User: How does this 82-residue minibinder sit on its target, a YdhG-like domain-containing protein from the Terrabacteria group?

Target: MEVDDYISSYPGEIQEILQEVRRRIHEAVPGAGEKTSYRIPTFTLDGKYFVYMAAWKKHLSVYPVPAGMEQELAPYLAAKGTLRFMFDKPIPYELIAEVAKRLAGNRR

Starting binder: MKKKEFTRKLKEKAASLGLKVEEYEKNILLVYYEEDGEIDAIALVALESDNKFKLFILDLNKFVPVKDPEVAYEHIKKYVNQ

The two are predicted to dock like this:
Amino acid sequence: MEVDDYISSYPGEIQEILQEVRRRIHEAVPGAGEKTSYRIPTFTLDGKYFVYMAAWKKHLSVYPVPAGMEQELAPYLAAKGTLRFMFDKPIPYELIAEVAKRLAGNRR
Amino acid sequence: MKKKEFTRKLKEKAASLGLKVEEYEKNILLVYYEEDGEIDAIALVALESDNKFKLFILDLNKFVPVKDPEVAYEHIKKYVNQ
């Protein structure tokens, strides 16, 4: 389905967080498009996936983990290759936007 | 191989890596770690039809055709052990 449909399936507070993440990614990566693949919101540049997110019961996950941001991302690393952002903690929107920008810059 | 058989065998194999496998959406398996009710997703498997399966390891951003659960397991094992 579309990213809007994905987001609308969540409670209002989570919807607000997901919409702000979505907005910050588009702001950080001009020209980014969107799709939902296998029920995972995915951002595209020139038709190629570069960053995607999945909302769970209590947290947001962002994939993939970009190289070169290890120190900044350390507080948010969970299992291998997973960035976890708890909904009941402050969401680092600027950091997430920088992740998206880094991943878009790695697109070749 | 039937989708149900693939699912059962992959679940058995993934358990050796501490991973759970459950249907996330119709014909989509989630492969994940779980701690205290929280999920860290590692991969998705698309069950497109009998004998047609694709693995997507989320951190690798790439789909891989997998003919059976052993092939899927080996890709996941290699990834998590890097």

Advisor: Every structure, gain, loss and tie here is a computed estimate, not a measurement. The binder's third strand runs along the target, making backbone hydrogen bonds to target His59 and Tyr63. Its side chains meet the target's Tyr38, Tyr52 and Trp56, and binder Glu25 and Asp40 form salt bridges with target Arg39 and Arg84. Substitutions are always in the binder, and each mutant is compared with the parent, the best design so far.

User: Leu58, in a binder loop, rests against target Tyr52 and Tyr63, and its backbone hydrogen-bonds to Tyr52. Does Leu58→Pro weaken binding?

Advisor: Yes, the predicted loss is large, and no reliable complex emerges. Proline lacks a backbone NH and stiffens the loop, which may spoil the fit against those tyrosines.

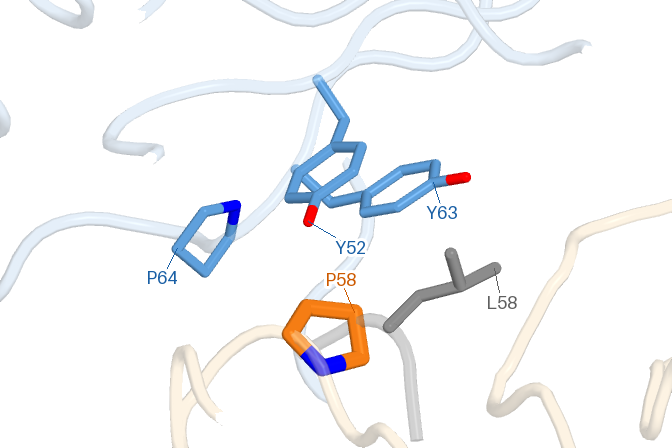
Leu58→Pro beside target Tyr52, Tyr63 and Pro64, with the old side chain gray, the new one orange and target residues blue. Here and below, any dashes link polar atoms that lie close in one sampled model; the description keeps to bonds found in a majority of the models.

User: Ile39 touches target Trp56 and bonds through its backbone to His59, while Leu44 meets target Tyr38 and Ile40. Will the target be bound less tightly after Ile39→Gln + Leu44→Tyr + Leu58→Ala?

Advisor: Yes, far less tightly in the prediction, which finds no trustworthy arrangement. Three greasy side chains become more polar or smaller, but their effects can't be separated.

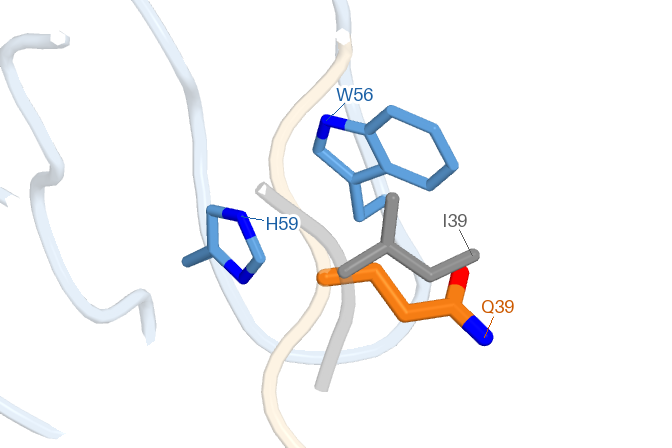
Ile39→Gln with target Trp56 and His59.

User: Like Leu44, Ala46 and Phe63 lie against target Tyr38. Is Leu44→Ile + Ala46→Thr + Phe63→Trp expected to increase affinity?

Advisor: No, little change is expected, and the parent stays. All three new residues keep the old partners, so this patch seems to tolerate some reshaping.

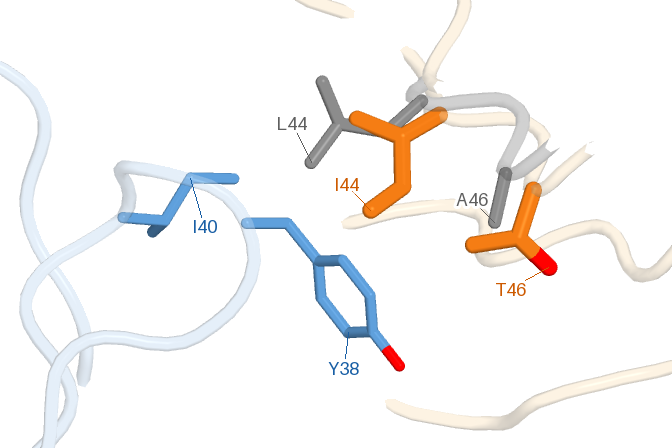
Leu44→Ile and Ala46→Thr with target Tyr38 and Ile40.

User: Besides its salt bridge, Asp40 hydrogen-bonds to the backbone of target Ala79. Binder Asp50 and Lys62 have no lasting target contact. Would you keep or drop Asp40→Glu + Asp50→Glu + Leu58→Pro + Lys62→Glu?

Advisor: Drop it; predicted binding suffers. Glu40 still pairs with target Arg84 but leaves Ala79 for Thr82, Pro58 loses target Tyr52, and hydrogen bonds to target Arg39, Tyr63 and Val65 disappear. Proline is a suspect, although alone it fared worse still, a difference the contacts don't explain.

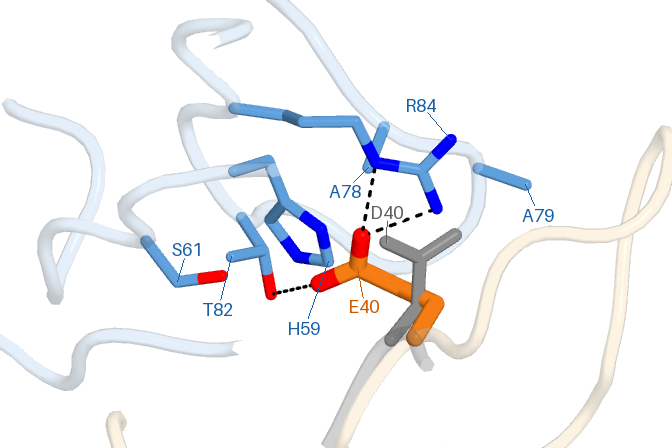
Asp40→Glu with target His59, Ala79, Thr82 and Arg84.

User: Tyr79, in the binder's second helix, leans on target Lys80 and hydrogen-bonds to its backbone. Is Tyr79→Phe a stronger or weaker binder than the parent?

Advisor: Stronger, by prediction, so it becomes the parent. Phe79 still leans on Lys80 and now bonds to it through its own backbone. The hydroxyl appears dispensable, and removing it may lower the cost of shedding water.

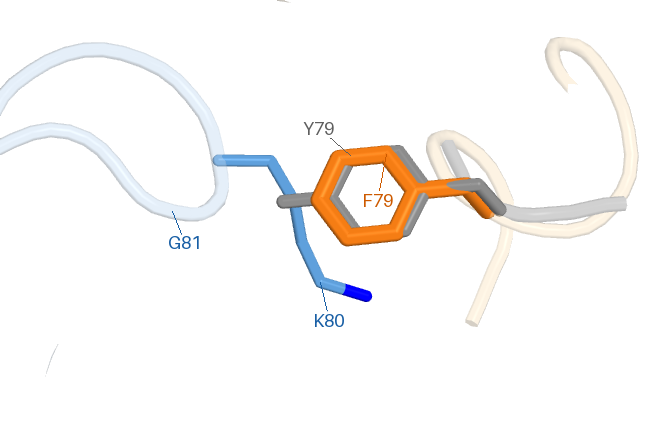
Tyr79→Phe with target Lys80 and Gly81.

User: Glu25 pairs with target Arg39, Ile28 touches target Tyr38, Phe56 meets target Tyr52, and Asn61 hydrogen-bonds to target Tyr49 and Tyr52. Does Glu25→Gln + Ile28→Thr + Phe56→Ser + Asn61→Phe weaken binding?

Advisor: Yes, sharply, according to the prediction. Thr28 and Ser56 only graze their tyrosines, and Gln25 trades the salt bridge for a hydrogen bond. Phe61 spreads over target Tyr49 through Tyr52 and Pro64 but forfeits its hydrogen bonds. Its broader contact apparently can't offset the combined losses.

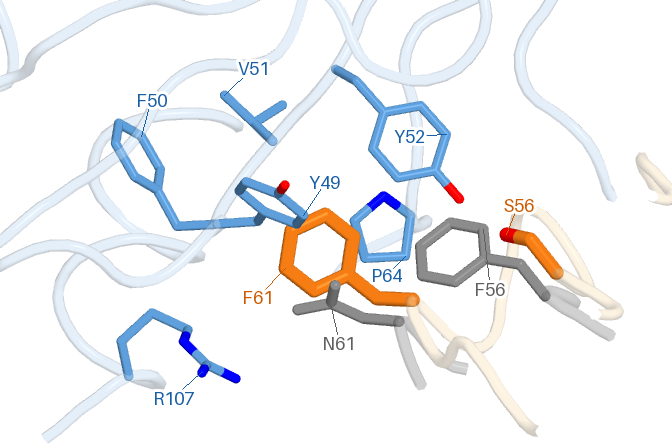
Asn61→Phe and Phe56→Ser with target Tyr49, Phe50, Val51, Tyr52 and Pro64.

User: Tyr24 lies against target Arg39, Ile40 and Trp56, bonding to the Arg39 backbone, and Leu30 also touches Trp56. Will the target be bound less tightly after Tyr24→Gln + Glu25→Asp + Leu30→Tyr + Phe56→Tyr?

Advisor: Yes, the modelled drop is steep, with no dependable binding position. Losing the Tyr24 ring or crowding target Trp56 with Tyr30 could be responsible, though neither is isolated.

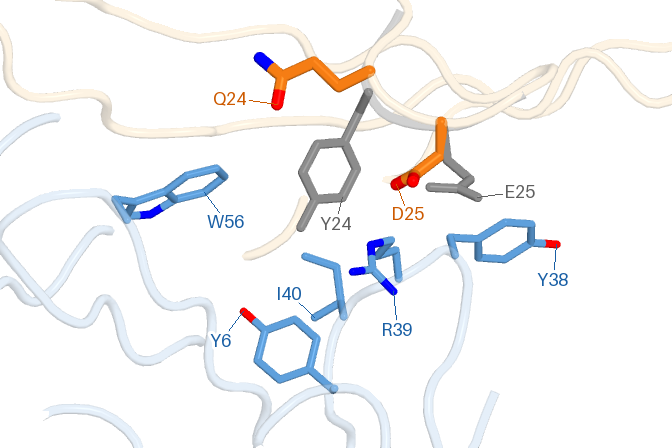
Tyr24→Gln and Glu25→Asp, laid onto the parent's pose, with target Tyr38, Arg39, Ile40 and Trp56.

User: In this parent, Glu38 touches target Lys58 and hydrogen-bonds to His59, Leu44 only brushes target Tyr38 and Ile40, and Leu58 rests on target Tyr52 and Tyr63. Is Glu38→Asn + Leu44→Phe + Leu58→Met expected to increase affinity?

Advisor: Yes, an increase is expected, and all three carry forward. Phe44 settles onto target Tyr38 and Ile40. Met58 keeps both tyrosines, reaches Ile40 and makes a backbone bond to Tyr52, while Asn38 shifts to target Arg84. Better filling of the hydrophobic patch is a plausible reason, but the credit belongs to the set.

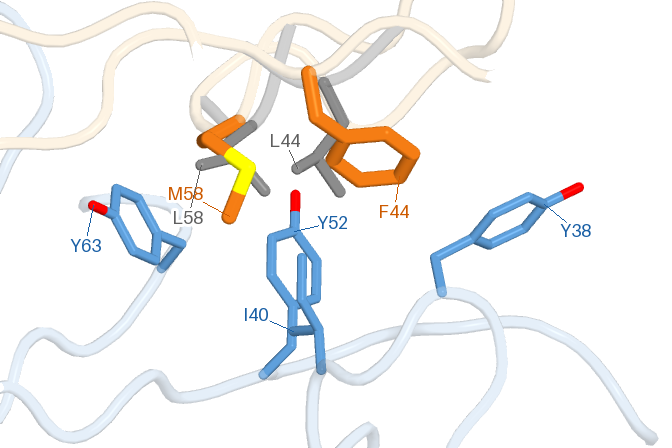
Leu58→Met and Leu44→Phe with target Tyr38, Ile40, Tyr52 and Tyr63.

User: Ala41 sits against target Trp56, its backbone bonded to target Tyr63. Glu25, Ile39 and Phe79 still meet target Arg39, Trp56 and Lys80, respectively. Would you keep or drop Glu25→Lys + Ile39→Val + Ala41→Arg + Phe79→Ser?

Advisor: Drop it; predicted binding suffers badly, and no convincing complex forms. Arg41 may be too bulky for its spot, Lys25 would face a like charge, and Ser79 has no ring to offer. Any of these could contribute.

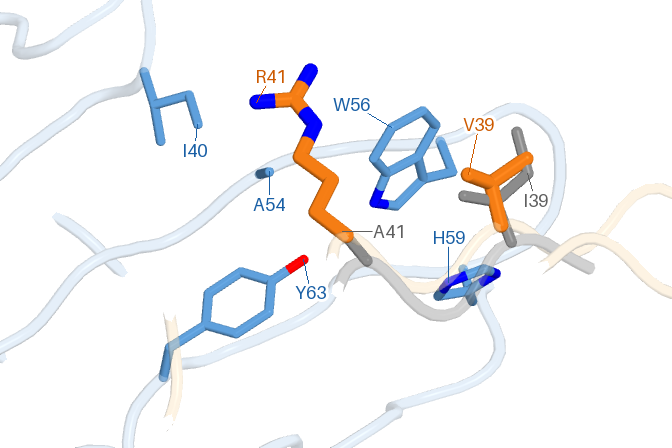
Ala41→Arg and Ile39→Val with target Ile40, Trp56, His59 and Tyr63.

User: Tyr33 touches target Ala79, Asn38 target Arg84, and Ala46 target Tyr38, while Asn61 bonds to the backbone of target Tyr49. Is Tyr33→Phe + Asn38→Gly + Ala46→Arg + Asn61→Arg stronger or weaker than the parent?

Advisor: Much weaker, as modelled. Phe33 and Arg46 keep their partners, but Gly38 hardly reaches the target, Arg61 loses the Tyr49 bond, and binder Asp40 lets go of Ala79. The lost hydrogen bonds may matter, as may adding positive charge against a site rich in lysine and arginine.

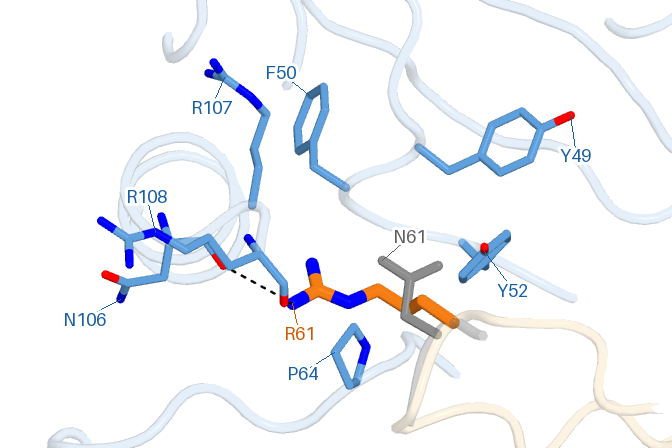
Asn61→Arg with target Tyr49, Phe50, Tyr52, Pro64 and Arg107.

User: Glu25 and Asn38 still face target Arg39 and Arg84, Ile39 meets target Trp56 and His59, and Phe63 touches target Tyr38. Does Glu25→Ala + Asn38→Glu + Ile39→Pro + Phe63→His weaken binding?

Advisor: No, it is predicted to strengthen it, making this the new parent. The restored Glu38 nestles against target Lys57, Lys58 and His59, hydrogen-bonding to the last two and, by its backbone, to Arg84. Pro39 keeps isoleucine's contacts, and His63 adds a hydrogen bond to target Tyr38. These polar gains may outweigh the salt bridge lost at Ala25.

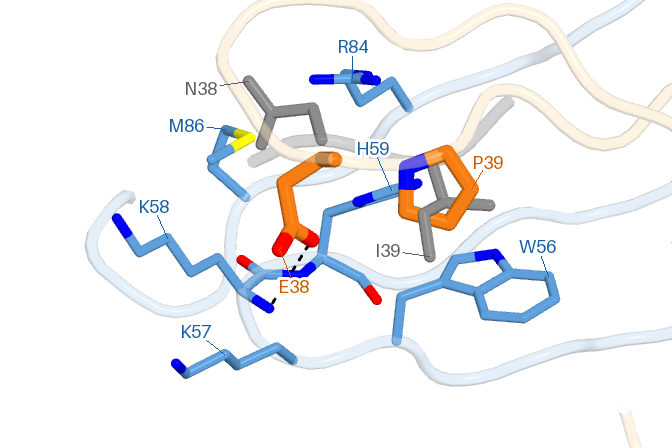
Asn38→Glu and Ile39→Pro with target Trp56, Lys57, Lys58, His59 and Arg84.

User: Met58 now rests on target Tyr63 alone. Will the target be bound less tightly after Met58→Asp?

Advisor: Yes, much less tightly, the prediction says. Asp58 leaves Tyr63 and just skims target Tyr52 and Pro64, while binder Ala41 loses its hold on target Trp56 and Tyr63. A short, charged side chain probably suits this aromatic surface poorly.

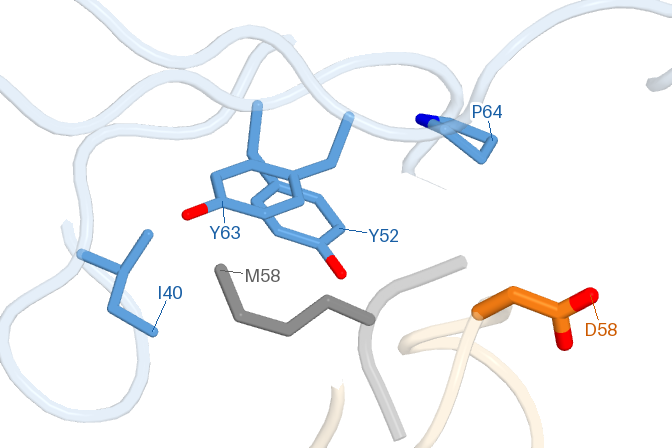
Met58→Asp with target Ile40, Tyr52, Tyr63 and Pro64.

User: His63 both touches and hydrogen-bonds to target Tyr38. Is His63→Phe expected to increase affinity?

Advisor: No, a large decrease is expected. Phe63 moves to target Tyr49, and binder Asp40 loses target Ala79. This isolates the value of histidine in this parent, probably through its hydrogen bond. Earlier designs accommodate phenylalanine against Tyr38, so context seems to matter.

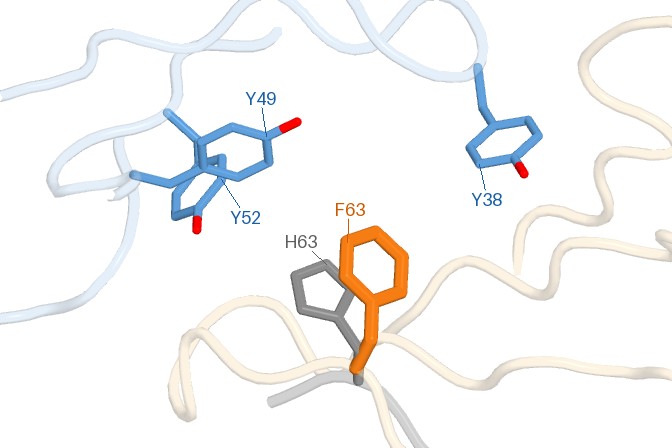
His63→Phe with target Tyr38, Tyr49 and Tyr52.

User: Ala25 touches target Arg39, Asp40 holds target Ala79, Thr82 and Arg84, and Asp59 bonds to the backbone of target Val65. Would you keep or drop Ala25→Glu + Asp40→Lys + Asp59→Ile?

Advisor: Drop it; computed binding falls heavily, with no credible docked structure. Lys40 would confront Arg84 with a positive charge, and isoleucine's side chain can't hydrogen-bond. Glu25, present in earlier parents, is a less likely cause.

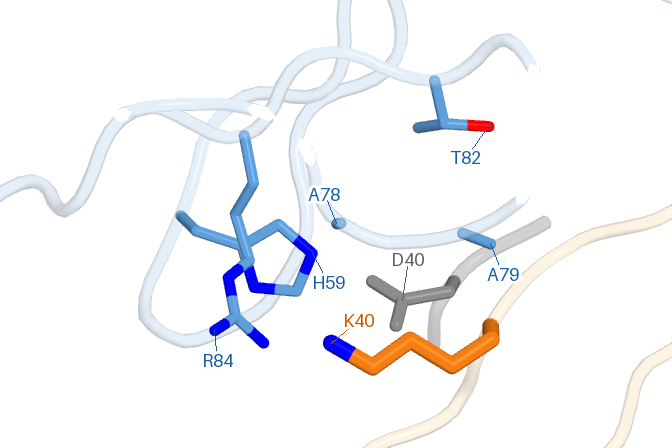
Asp40→Lys with target His59, Ala79, Thr82 and Arg84.

User: Ala41 meets target Trp56 and Tyr63, Met58 also meets Tyr63, and Asp59 contacts target Val65 and Gly81. Is Ala41→Ser + Met58→Thr + Asp59→Asn stronger or weaker than the parent?

Advisor: Neither; it is predicted to be about on par, so the parent stays. Ser41 hydrogen-bonds to Tyr63, Thr58 still touches that ring, and Asn59 bonds to the Gly81 backbone instead. Binder Glu35 gains a salt bridge to target Arg84 as Asp40 loses its Ala79 bond, so the exchanges may cancel.

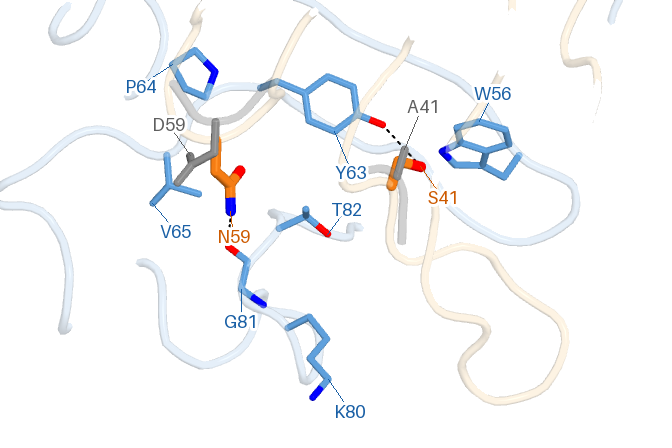
Asp59→Asn and Ala41→Ser with target Trp56, Tyr63, Val65, Gly81 and Thr82.

User: Ala46 still sits against target Tyr38. Does Ala46→Val weaken binding?

Advisor: Yes, predicted binding falls, and the parent stays. Val46 keeps touching Tyr38, while binder Ile42 loses target Lys80. Crowding is possible, but similarly sized threonine was tolerated in an earlier combination, and the contacts give no clear explanation.

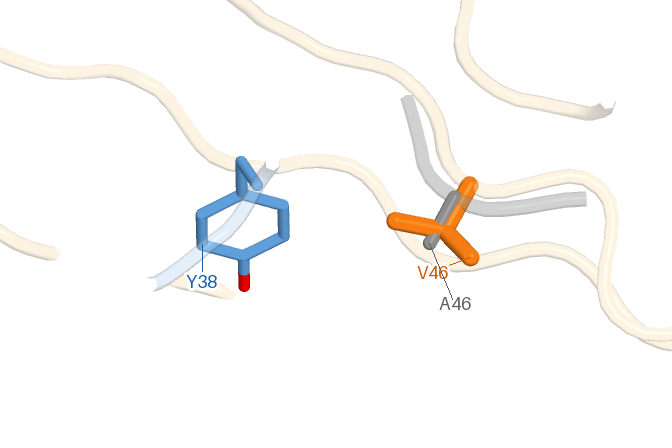
Ala46→Val with target Tyr38.

User: Which design comes out best?

Advisor: The one carrying Glu25→Ala + Ile39→Pro + Leu44→Phe + Leu58→Met + Phe63→His + Tyr79→Phe, with Glu38 back as it began. It has a confidently modelled interface and is predicted to bind far better than the start.

Final binder: MKKKEFTRKLKEKAASLGLKVEEYAKNILLVYYEEDGEPDAIAFVALESDNKFKLFIMDLNKHVPVKDPEVAYEHIKKFVNQ

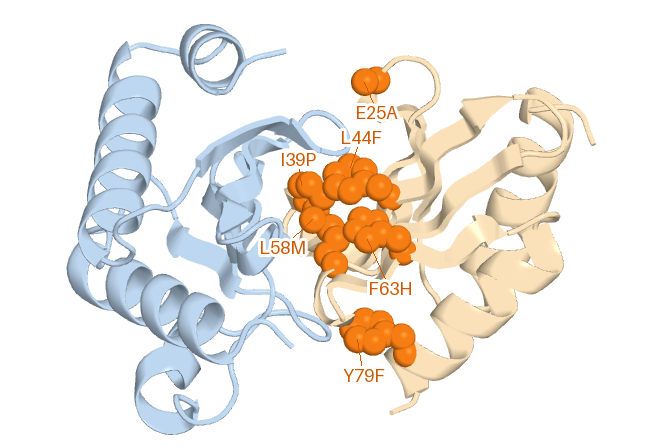
The whole final complex, with the target pale blue, the binder pale orange and side chains that differ from the start as orange spheres.

User: What does this target want from a binder?

Advisor: The predictions favor a third strand that keeps its backbone bonds to target His59 and Tyr63, with acidic Glu38 and Asp40 facing the target's Lys57, Lys58, His59 and Arg84. Around the target's aromatic residues, they favor hydrophobic cover from binder Tyr24, Leu30, Pro39, Phe44, Phe56 and Met58, small side chains at binder positions 41 and 46, and hydrogen-bonding ones at 59 and 61. Many of these preferences rest on grouped substitutions.

Single substitutions give the clearest guidance: histidine at binder position 63 to bond with target Tyr38, phenylalanine at 79 against target Lys80, and alanine over valine at 46. The predictions argue against proline or aspartate at 58 and, less directly, against adding positive charge opposite the target's arginines or stripping rings from the interface.